# Fitting a nanobody to a Mucoromycota AHSA1-like protein

This site sets exposed charge beside a nonpolar patch. A glutamate projects from a helix next to valine, alanine and glycine, while a nearby strand offers isoleucine, lysine and backbone groups free to hydrogen bond. A binder has to cover this surface without burying polar groups that lack partners.

The target is an Activator of Hsp90 ATPase AHSA1-like N-terminal domain-containing protein from Mucoromycota, possibly a single domain of it. All structures and binding effects here come from prediction, not laboratory measurement.

Target sequence: MSNWKNPNNWVNKNCFTWAKKYFSEELEGLEAQKDGHEVSINKIEDLSGDCDLNMRKGKIITIYDMALKLGFQGTLADGTEVIGSITIPEVAHDSEIDDYVFNISITDDSSAKQAIKPLIRKQLQPLICEKLDKFAGVMVETHGSDVYIEQGKLNNPPADQATNASA

Starting nanobody: QVQLVESGGGLVQAGGSLRLSCAASGSFDVILIMGWYRQAPGKQRELVAAITSSGIINYADSVKGRFTISRDNAKNTVYLQMNSLKPGDTAVYYCNLVVLYEREFYSYWGQGTQVTVSS

Folding the sequences together gives this model.
Amino acid sequence: MSNWKNPNNWVNKNCFTWAKKYFSEELEGLEAQKDGHEVSINKIEDLSGDCDLNMRKGKIITIYDMALKLGFQGTLADGTEVIGSITIPEVAHDSEIDDYVFNISITDDSSAKQAIKPLIRKQLQPLICEKLDKFAGVMVETHGSDVYIEQGKLNNPPADQATNASA
Amino acid sequence: QVQLVESGGGLVQAGGSLRLSCAASGSFDVILIMGWYRQAPGKQRELVAAITSSGIINYADSVKGRFTISRDNAKNTVYLQMNSLKPGDTAVYYCNLVVLYEREFYSYWGQGTQVTVSS
Repeated sequence: MSNWKNPNNWVNKNCFTWAKKYFSEELEGLEAQKDGHEVSINKIEDLSGDCDLNMRKGKIITIYDMALKLGFQGTLADGTEVIGSITIPEVAHDSEIDDYVFNISITDDSSAKQAIKPLIRKQLQPLICEKLDKFAGVMVETHGSDVYIEQGKLNNPPADQATNASA
Repeated sequence: QVQLVESGGGLVQAGGSLRLSCAASGSFDVILIMGWYRQAPGKQRELVAAITSSGIINYADSVKGRFTISRDNAKNTVYLQMNSLKPGDTAVYYCNLVVLYEREFYSYWGQGTQVTVSS
């Protein structure tokens, strides 16, 4: 009966806290080096926005639009230390791998420190883009069985349609 | 677009064992999650066990140590080995798959197989 009644037309799970942890685990420690220069992402400075997983009629829908700010540190071939941030203003469910915008900001900037930017753009950004492009699949793999069906919103019993029970 | 064929249910005495299987066919690029859920009369459907394409496994606390989930990716089949069965394990068991197909994510359910554990 009754209140198992149905595939519900949609279910929603907030995944933002998981996304913060995931980005920290996957992006912190990414590094690149070339021509004696080196750089790494040492922290997630900020993540803001929305990140949700939704179910409708057997379709699992990723719904997110976030802004991500990464801290980096690097050392140029001559020993100069460079510290700064990489801001990605939009990480969204409809972003494609070539859509991400990277804004590089250098702390206490100087002409000598500018050499870090080609390293970031050519060697580090592709690594970040790969992680961002896989985010939706990993979110579904991690949470797809957890999508919650609230009791009072269920319709009639299932057909062979997709409804995900909470785990 | 995806068909699930479940087998292995039935009637068994408490303390006994059963092995469920669920074979998938149809249109999908990747099966991200394969899982087993169960529903006893008058209760909500609950997760029993799930296994991801990356090999991560989750069990309900009530079945840990007694049930084992595994998958055979070449056959697109998920198995649930159920040992030390108890009357409280009596339920309809449903196979669930979460797949990626043509950049979309879909969840499919089997029709269910009855498991009855007599005391």

Numbering is sequential along each chain, not by an antibody scheme. Each round makes replacements in the baseline, the best binder so far.

## Round 1: L32→E

Binder L32, in CDR1, rests against V140 on the target helix. L32→E makes for a much worse predicted binder.

No reliable pose emerges. A carboxylate here would probably face nonpolar V140 while being repelled by the target's neighbouring E141.

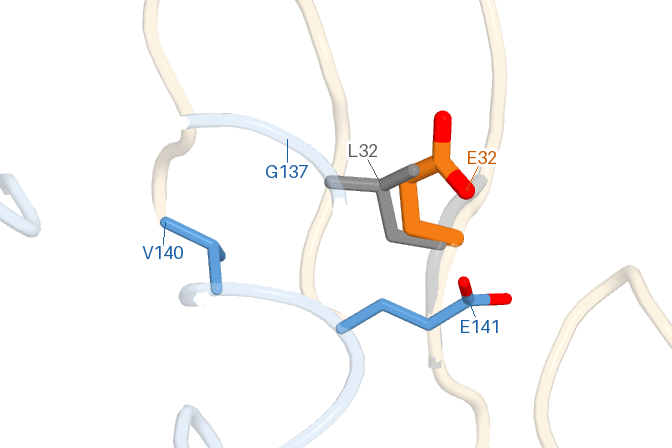
L32→E is overlaid on the earlier pose near target G137, V140 and E141, with the old side chain gray, the new one orange and target residues blue. Here and below, any dashes link polar atoms that lie close in one sampled model; the discussion ignores those that don't recur across predictions.

## Round 2: R103→N, Y106→T

In the binder's CDR3, R103 forms a salt bridge with target E96, and Y106 lies against target K59. The predicted effect of R103→N with Y106→T on binding is negative.

The binder docks differently: N103 touches target I60 and pairs with its backbone, while T106 has no lasting partner. Losing the charge pair or the ring along the lysine could be responsible.

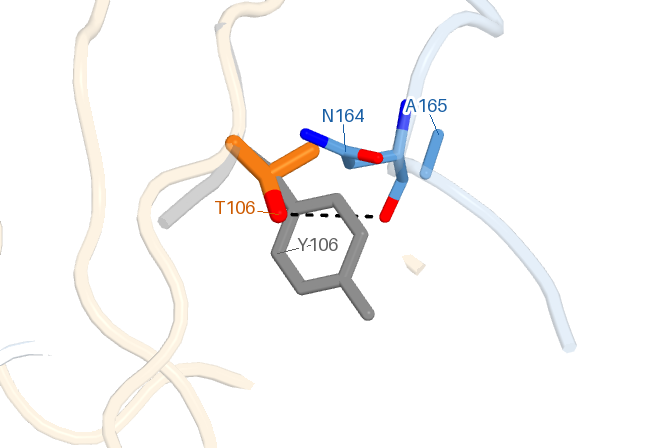
Y106→T is shown near target N164 and A165, with the old binder overlaid on the new pose.

## Round 3: I33→S, S107→F

Binder I33, in CDR1, meets target E141 and G144. Binder S107, in CDR3, touches target I60 and makes a backbone hydrogen bond with target G58. With I33→S and S107→F in place, the binder is expected to bind far worse.

The model cannot place it confidently. Serine may cover too little of the helix, or the rigid phenyl ring may crowd the strand.

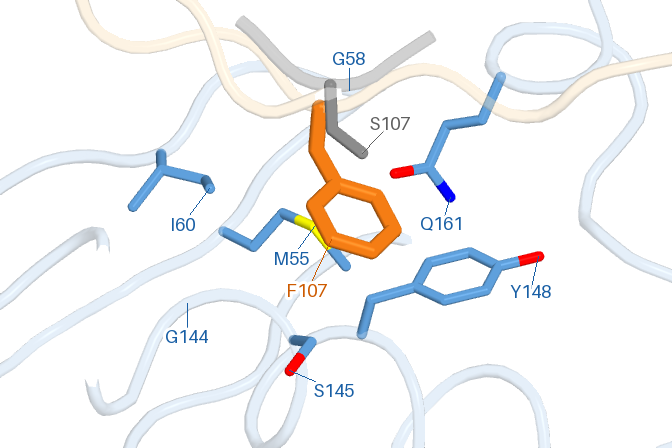
S107→F is shown among target M55, G58, I60 and Y148.

## Round 4: I33→T, S53→V, S107→N

Binder I33 contacts the target helix and S107 the strand region, while S53, in CDR2, hydrogen bonds to target E141 through both backbone and side chain. In the I33→T, S53→V, S107→N variant, predicted recognition is much poorer.

The pose is unresolved. Valine removes a hydroxyl partner for the glutamate, and the other replacements bring polar groups to packing positions. Any of these could contribute.

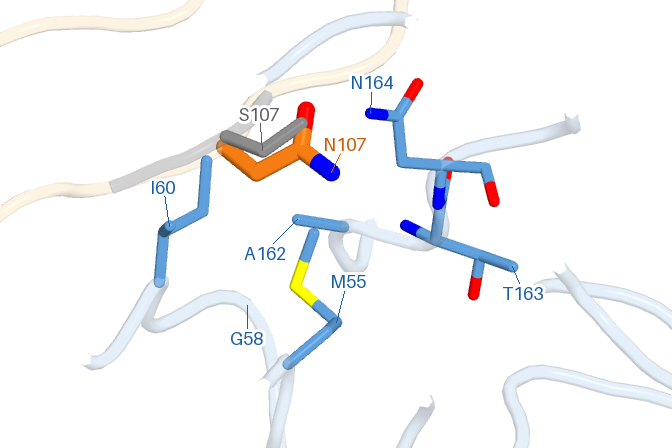
S107→N is overlaid on the earlier pose near target M55, G58 and I60.

## Round 5: I33→G, Y106→V

Binder I33 covers target E141 and G144, and binder Y106 flanks target K59. The binder bearing I33→G and Y106→V is predicted to engage far less tightly than the baseline.

No dependable complex appears. Both replacements remove packing surface, and glycine may also loosen CDR1. Every loss of a nonpolar side chain at 33 so far has come with other changes, so its role remains an inference.

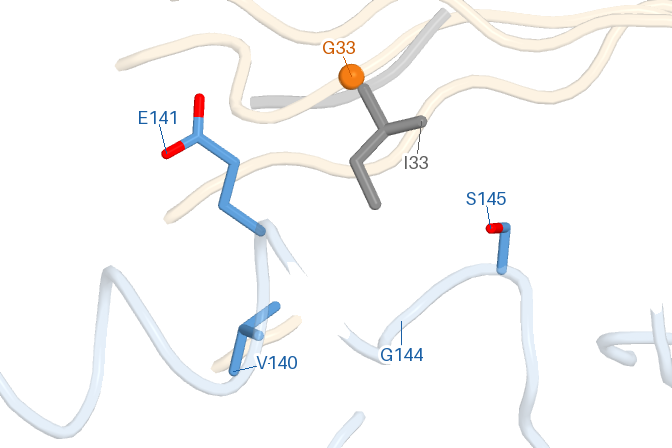
I33→G is overlaid on the earlier pose beside target V140, E141, G144 and S145.

## Round 6: S53→H, S107→A, Y108→L

Binder S53 bonds to target E141, S107 meets target G58 and I60, and Y108, in CDR3, grazes target A162. Together, S53→H, S107→A and Y108→L leave predicted binding essentially unchanged, and the baseline stays.

In a shifted pose, H53 keeps only the backbone bond to E141, A107 preserves the serine's contacts, and L108 brushes target Q161. Neither serine hydroxyl seems indispensable in this combination.

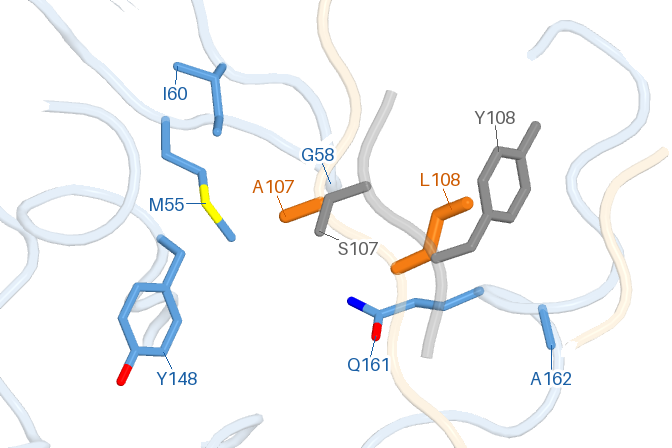
S107→A and Y108→L are shown with target G58, I60, Q161 and A162.

## Round 7: V30→A, Y108→L

Binder V30, in CDR1, has no persistent target contact, and Y108 only skims target A162. The computed effect of V30→A with Y108→L is positive, and both enter the baseline.

A30 also stays out of contact, but the pose shifts and L108 settles against target T163. Binder L32 gains target G137 and E141, and binder Q1 reaches target S166. Better seating on the helix may explain the gain, though neither replacement can claim it alone.

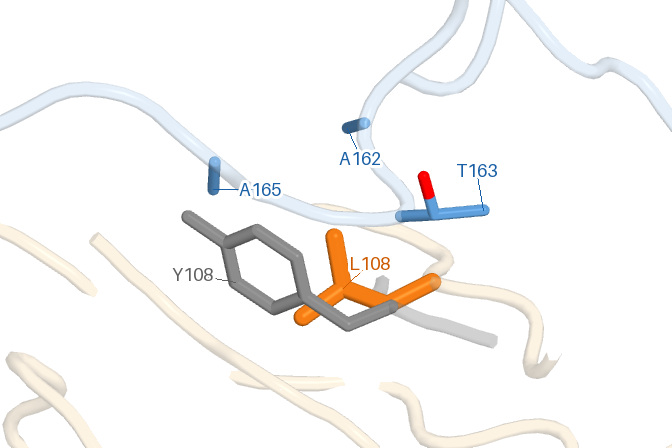
Y108→L is shown beside target A162, T163 and A165.

## Round 8: T52→Q, S54→A, F105→S

Binder T52 and S54, in CDR2, hydrogen bond to target E141. Binder F105, in CDR3, pairs with the backbone of target I60 and packs among I60, T62, A136, G137 and V140. With T52→Q, S54→A and F105→S, the binder is expected to bind worse.

It adopts another pose. Q52 moves to target Y148 and I149, A54 to D146 and Y148, and S105 to M55 and G58. These contacts apparently cannot make up for the lost ring and glutamate bonds.

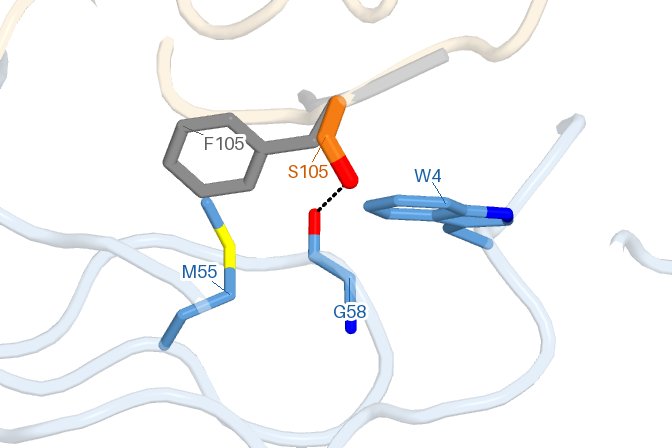
F105→S is shown near target W4, M55 and G58, with the old binder overlaid on the new pose.

## Round 9: F105→D

The ring of binder F105 spans the target's strand and helix, from I60 to V140. In the F105→D variant, modelled recognition is far poorer.

No trustworthy pose remains, and this time a single replacement is responsible. Aspartate probably leaves the patch unfilled while forcing a charge into largely nonpolar surroundings.

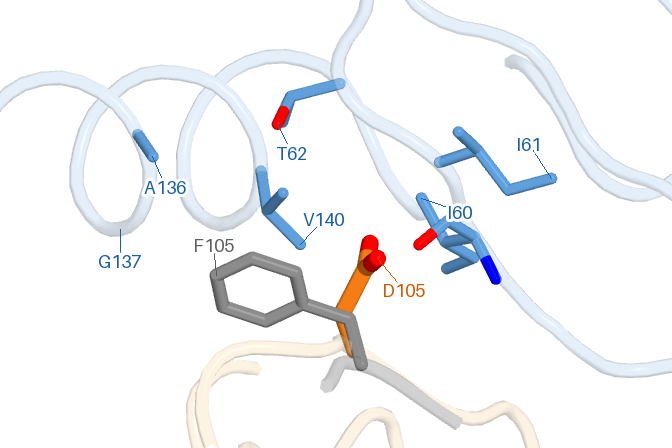
F105→D is overlaid on the earlier pose among target I60, T62, A136, G137 and V140.

## Round 10: S107→M

In the current baseline, binder S107 touches target M55 and bonds to the backbone of target G58. The binder bearing S107→M is predicted to engage more tightly and becomes the baseline.

The pose adjusts, the backbone bond survives, and methionine contacts target M55, I60 and Y148. Its flexible, nonpolar chain likely fills space that serine and alanine leave open.

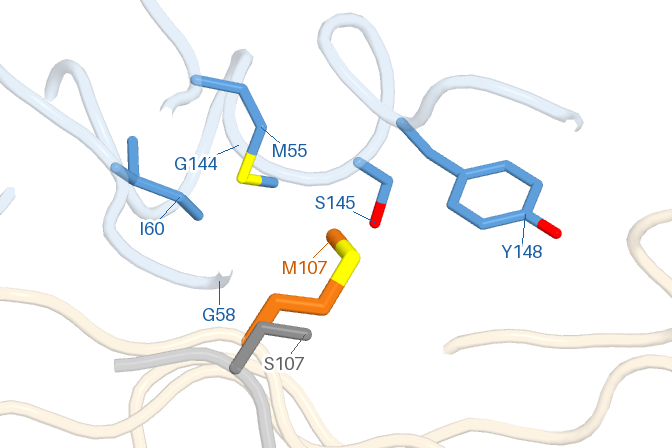
S107→M is shown among target M55, G58, I60 and Y148.

## Round 11: V98→I, Y106→F

In CDR3, binder V98 rests on target I60, and Y106 on target K59. V98→I with Y106→F makes for about the same predicted binding, so neither is kept.

With a shift in pose, I98 also reaches target G144, while F106 stays on K59. The extra methyl group appears to fit without a clear benefit.

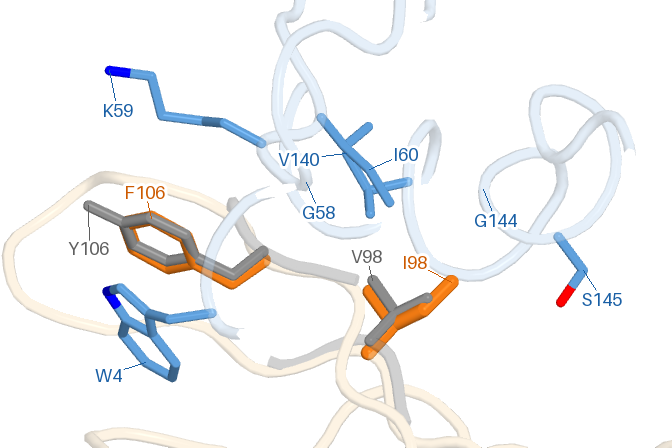
V98→I and Y106→F are shown with target K59, I60 and G144.

## Round 12: S53→A, F105→P

Binder S53 bonds to target E141, and F105 fills the patch between strand and helix. The predicted effect of S53→A with F105→P is strongly negative.

The pose shifts, and A53 scarcely meets E141. P105 retains target I60, including the backbone bond, and V140, but loses T62, A136 and G137. Binder L32 leaves V140 and E141, and R103 loses its salt bridge. Binder I33 and M107 gain target S145, apparently little compensation for weakening both regions.

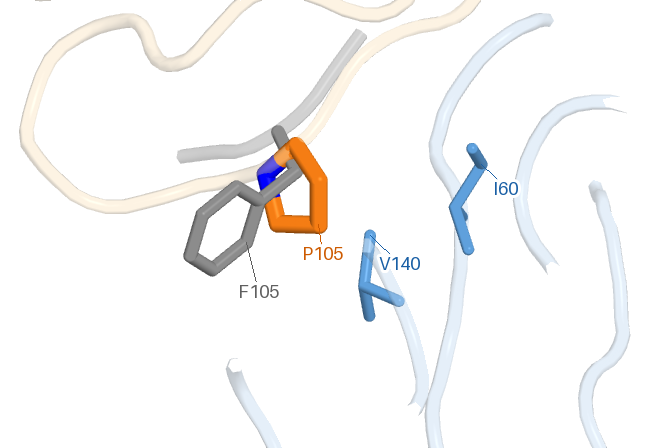
F105→P is shown by target I60 and V140, with the old binder overlaid on the new pose.

## Round 13: L32→N, S54→A

Binder L32 lies on target V140 and E141, and S54 hydrogen bonds to E141. With L32→N and S54→A, the binder is expected to bind much worse.

Its placement is uncertain. As with glutamate, a polar group at 32 may suit V140 poorly, although the missing serine hydroxyl could also matter.

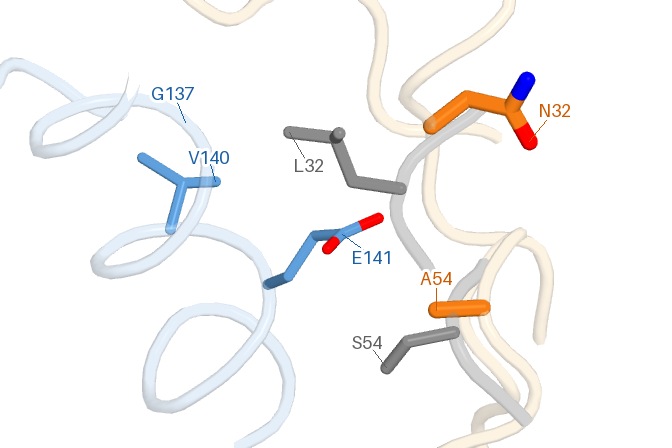
L32→N and S54→A are shown with target G137, V140 and E141.

## Round 14: Y106→F

Binder Y106 runs alongside target K59. In the Y106→F variant, predicted recognition is intact but no better, and the baseline stands.

F106 keeps that contact, suggesting that the ring does the packing and the hydroxyl adds little.

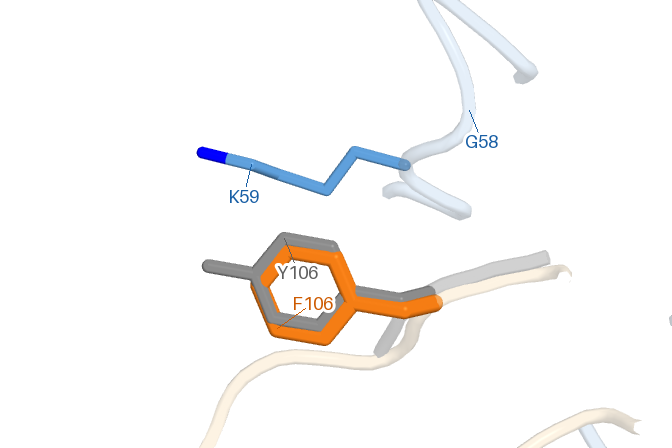
Y106→F is shown beside target G58 and K59.

## Round 15: Y101→F

Binder Y101, in CDR3, has no stable target partner. The binder bearing Y101→F is predicted to engage about as tightly as the baseline and is not adopted.

F101 is likewise unpaired. The salt bridge from binder R103 to target E96 disappears without evident cost, so it may be dispensable.

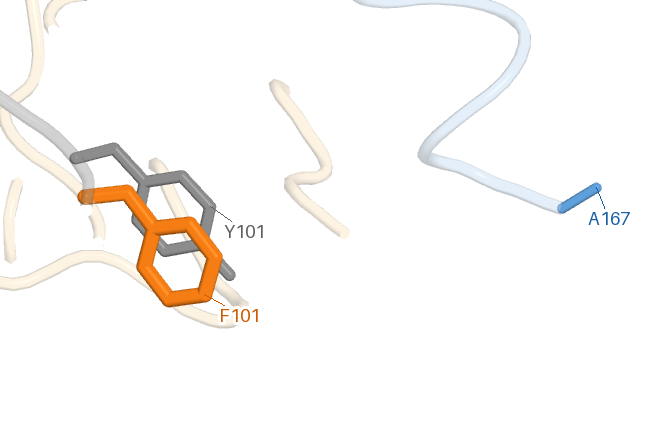
Y101→F is shown near target A167.

## Round 16: L108→Y

Binder L108 no longer holds a regular target contact. Restoring tyrosine with L108→Y makes for little change in predicted binding, and leucine stays.

Y108 finds no partner either; the pose shifts and binder L32 loses target E141. This hints that V30→A mattered in round 7, though the background has since changed.

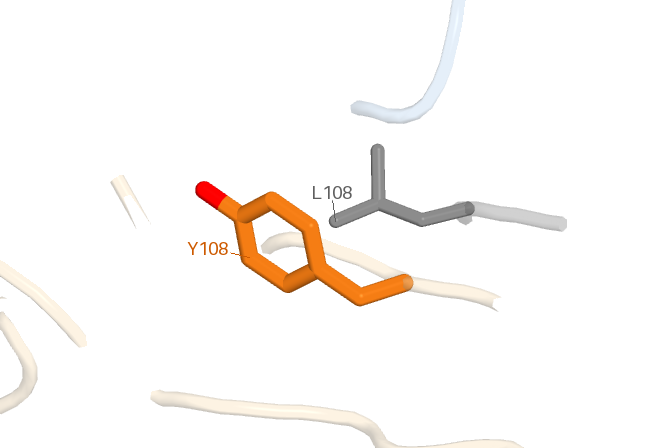
L108→Y is shown with no target residue close enough to draw.

## Round 17: I33→V, V98→I, Y106→F

Binder I33 touches target E141, V98 touches target I60, and Y106 touches target K59. The computed effect of I33→V, V98→I and Y106→F is positive, and all three enter the baseline.

In a shifted pose, V33 holds E141, I98 adds target G144, and F106 adds target A165. Only I33→V distinguishes this variant from round 11, so valine makes the difference in this combination. A smaller side chain that is still nonpolar may let the binder seat better.

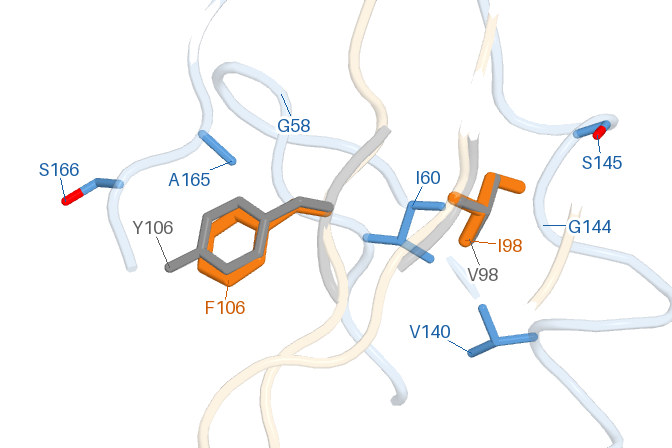
V98→I and Y106→F are shown with target I60, G144 and A165.

## Round 18: N58→T, L108→Y

Neither binder N58, in CDR2, nor L108 contacts the target consistently. With N58→T and L108→Y, the binder is expected to bind about the same, and the baseline is retained.

T58 remains unpaired, Y108 grazes target Q161 and A162, and binder R103 gains a hydrogen bond to the backbone of target S95. These peripheral contacts seem to add little.

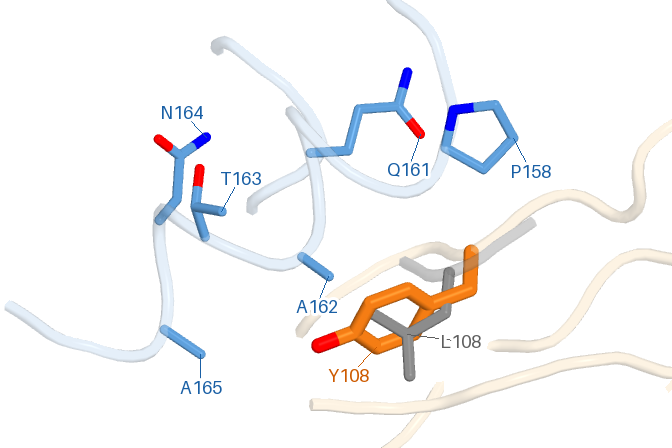
L108→Y is shown near target Q161, A162 and T163.

## The resulting design

The best design comes from round 17 and carries V30→A, I33→V, V98→I, Y106→F, S107→M and Y108→L. It is predicted to bind far better than the start, with a confidently modelled interface.

Final nanobody: QVQLVESGGGLVQAGGSLRLSCAASGSFDAILVMGWYRQAPGKQRELVAAITSSGIINYADSVKGRFTISRDNAKNTVYLQMNSLKPGDTAVYYCNLIVLYEREFFMLWGQGTQVTVSS

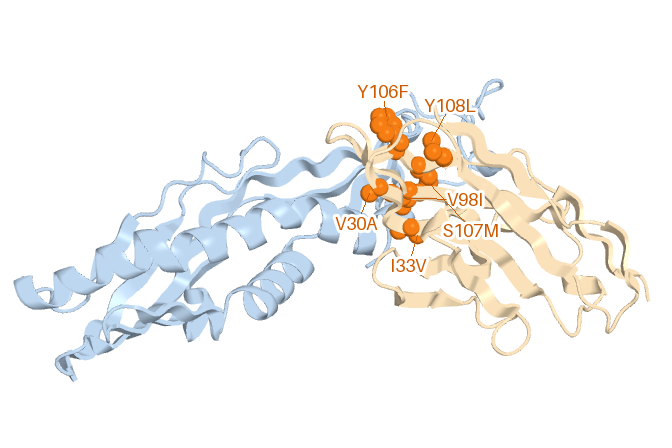
The whole complex shows the target in pale blue, the binder in pale orange and the side chains that differ from the start as orange spheres.

## What this target wants

The predictions favor nonpolar CDR3 side chains held against the target by backbone hydrogen bonds. Binder F105 bridges target I60 and the helix around V140, and a flexible methionine at 107 reaches target M55, I60 and Y148. Valine or isoleucine suits 98. An aromatic ring at 106 lies along target K59, which also forms a salt bridge with binder E104. Framework Y37 and W109 pack against target Y148.

On the helix, the models favor leucine at binder position 32 and a compact valine at 33, with CDR2 serines 53 and 54 hydrogen bonding to target E141. Binder positions 58, 101 and 108 tolerate the replacements tried.

The clearest things to avoid are acidic side chains at 32 and 105, each sharply unfavorable in prediction on its own. Polar residues or glycine at 33, small residues at 105 and alanine at 54 also look risky, though that evidence comes only from combined replacements.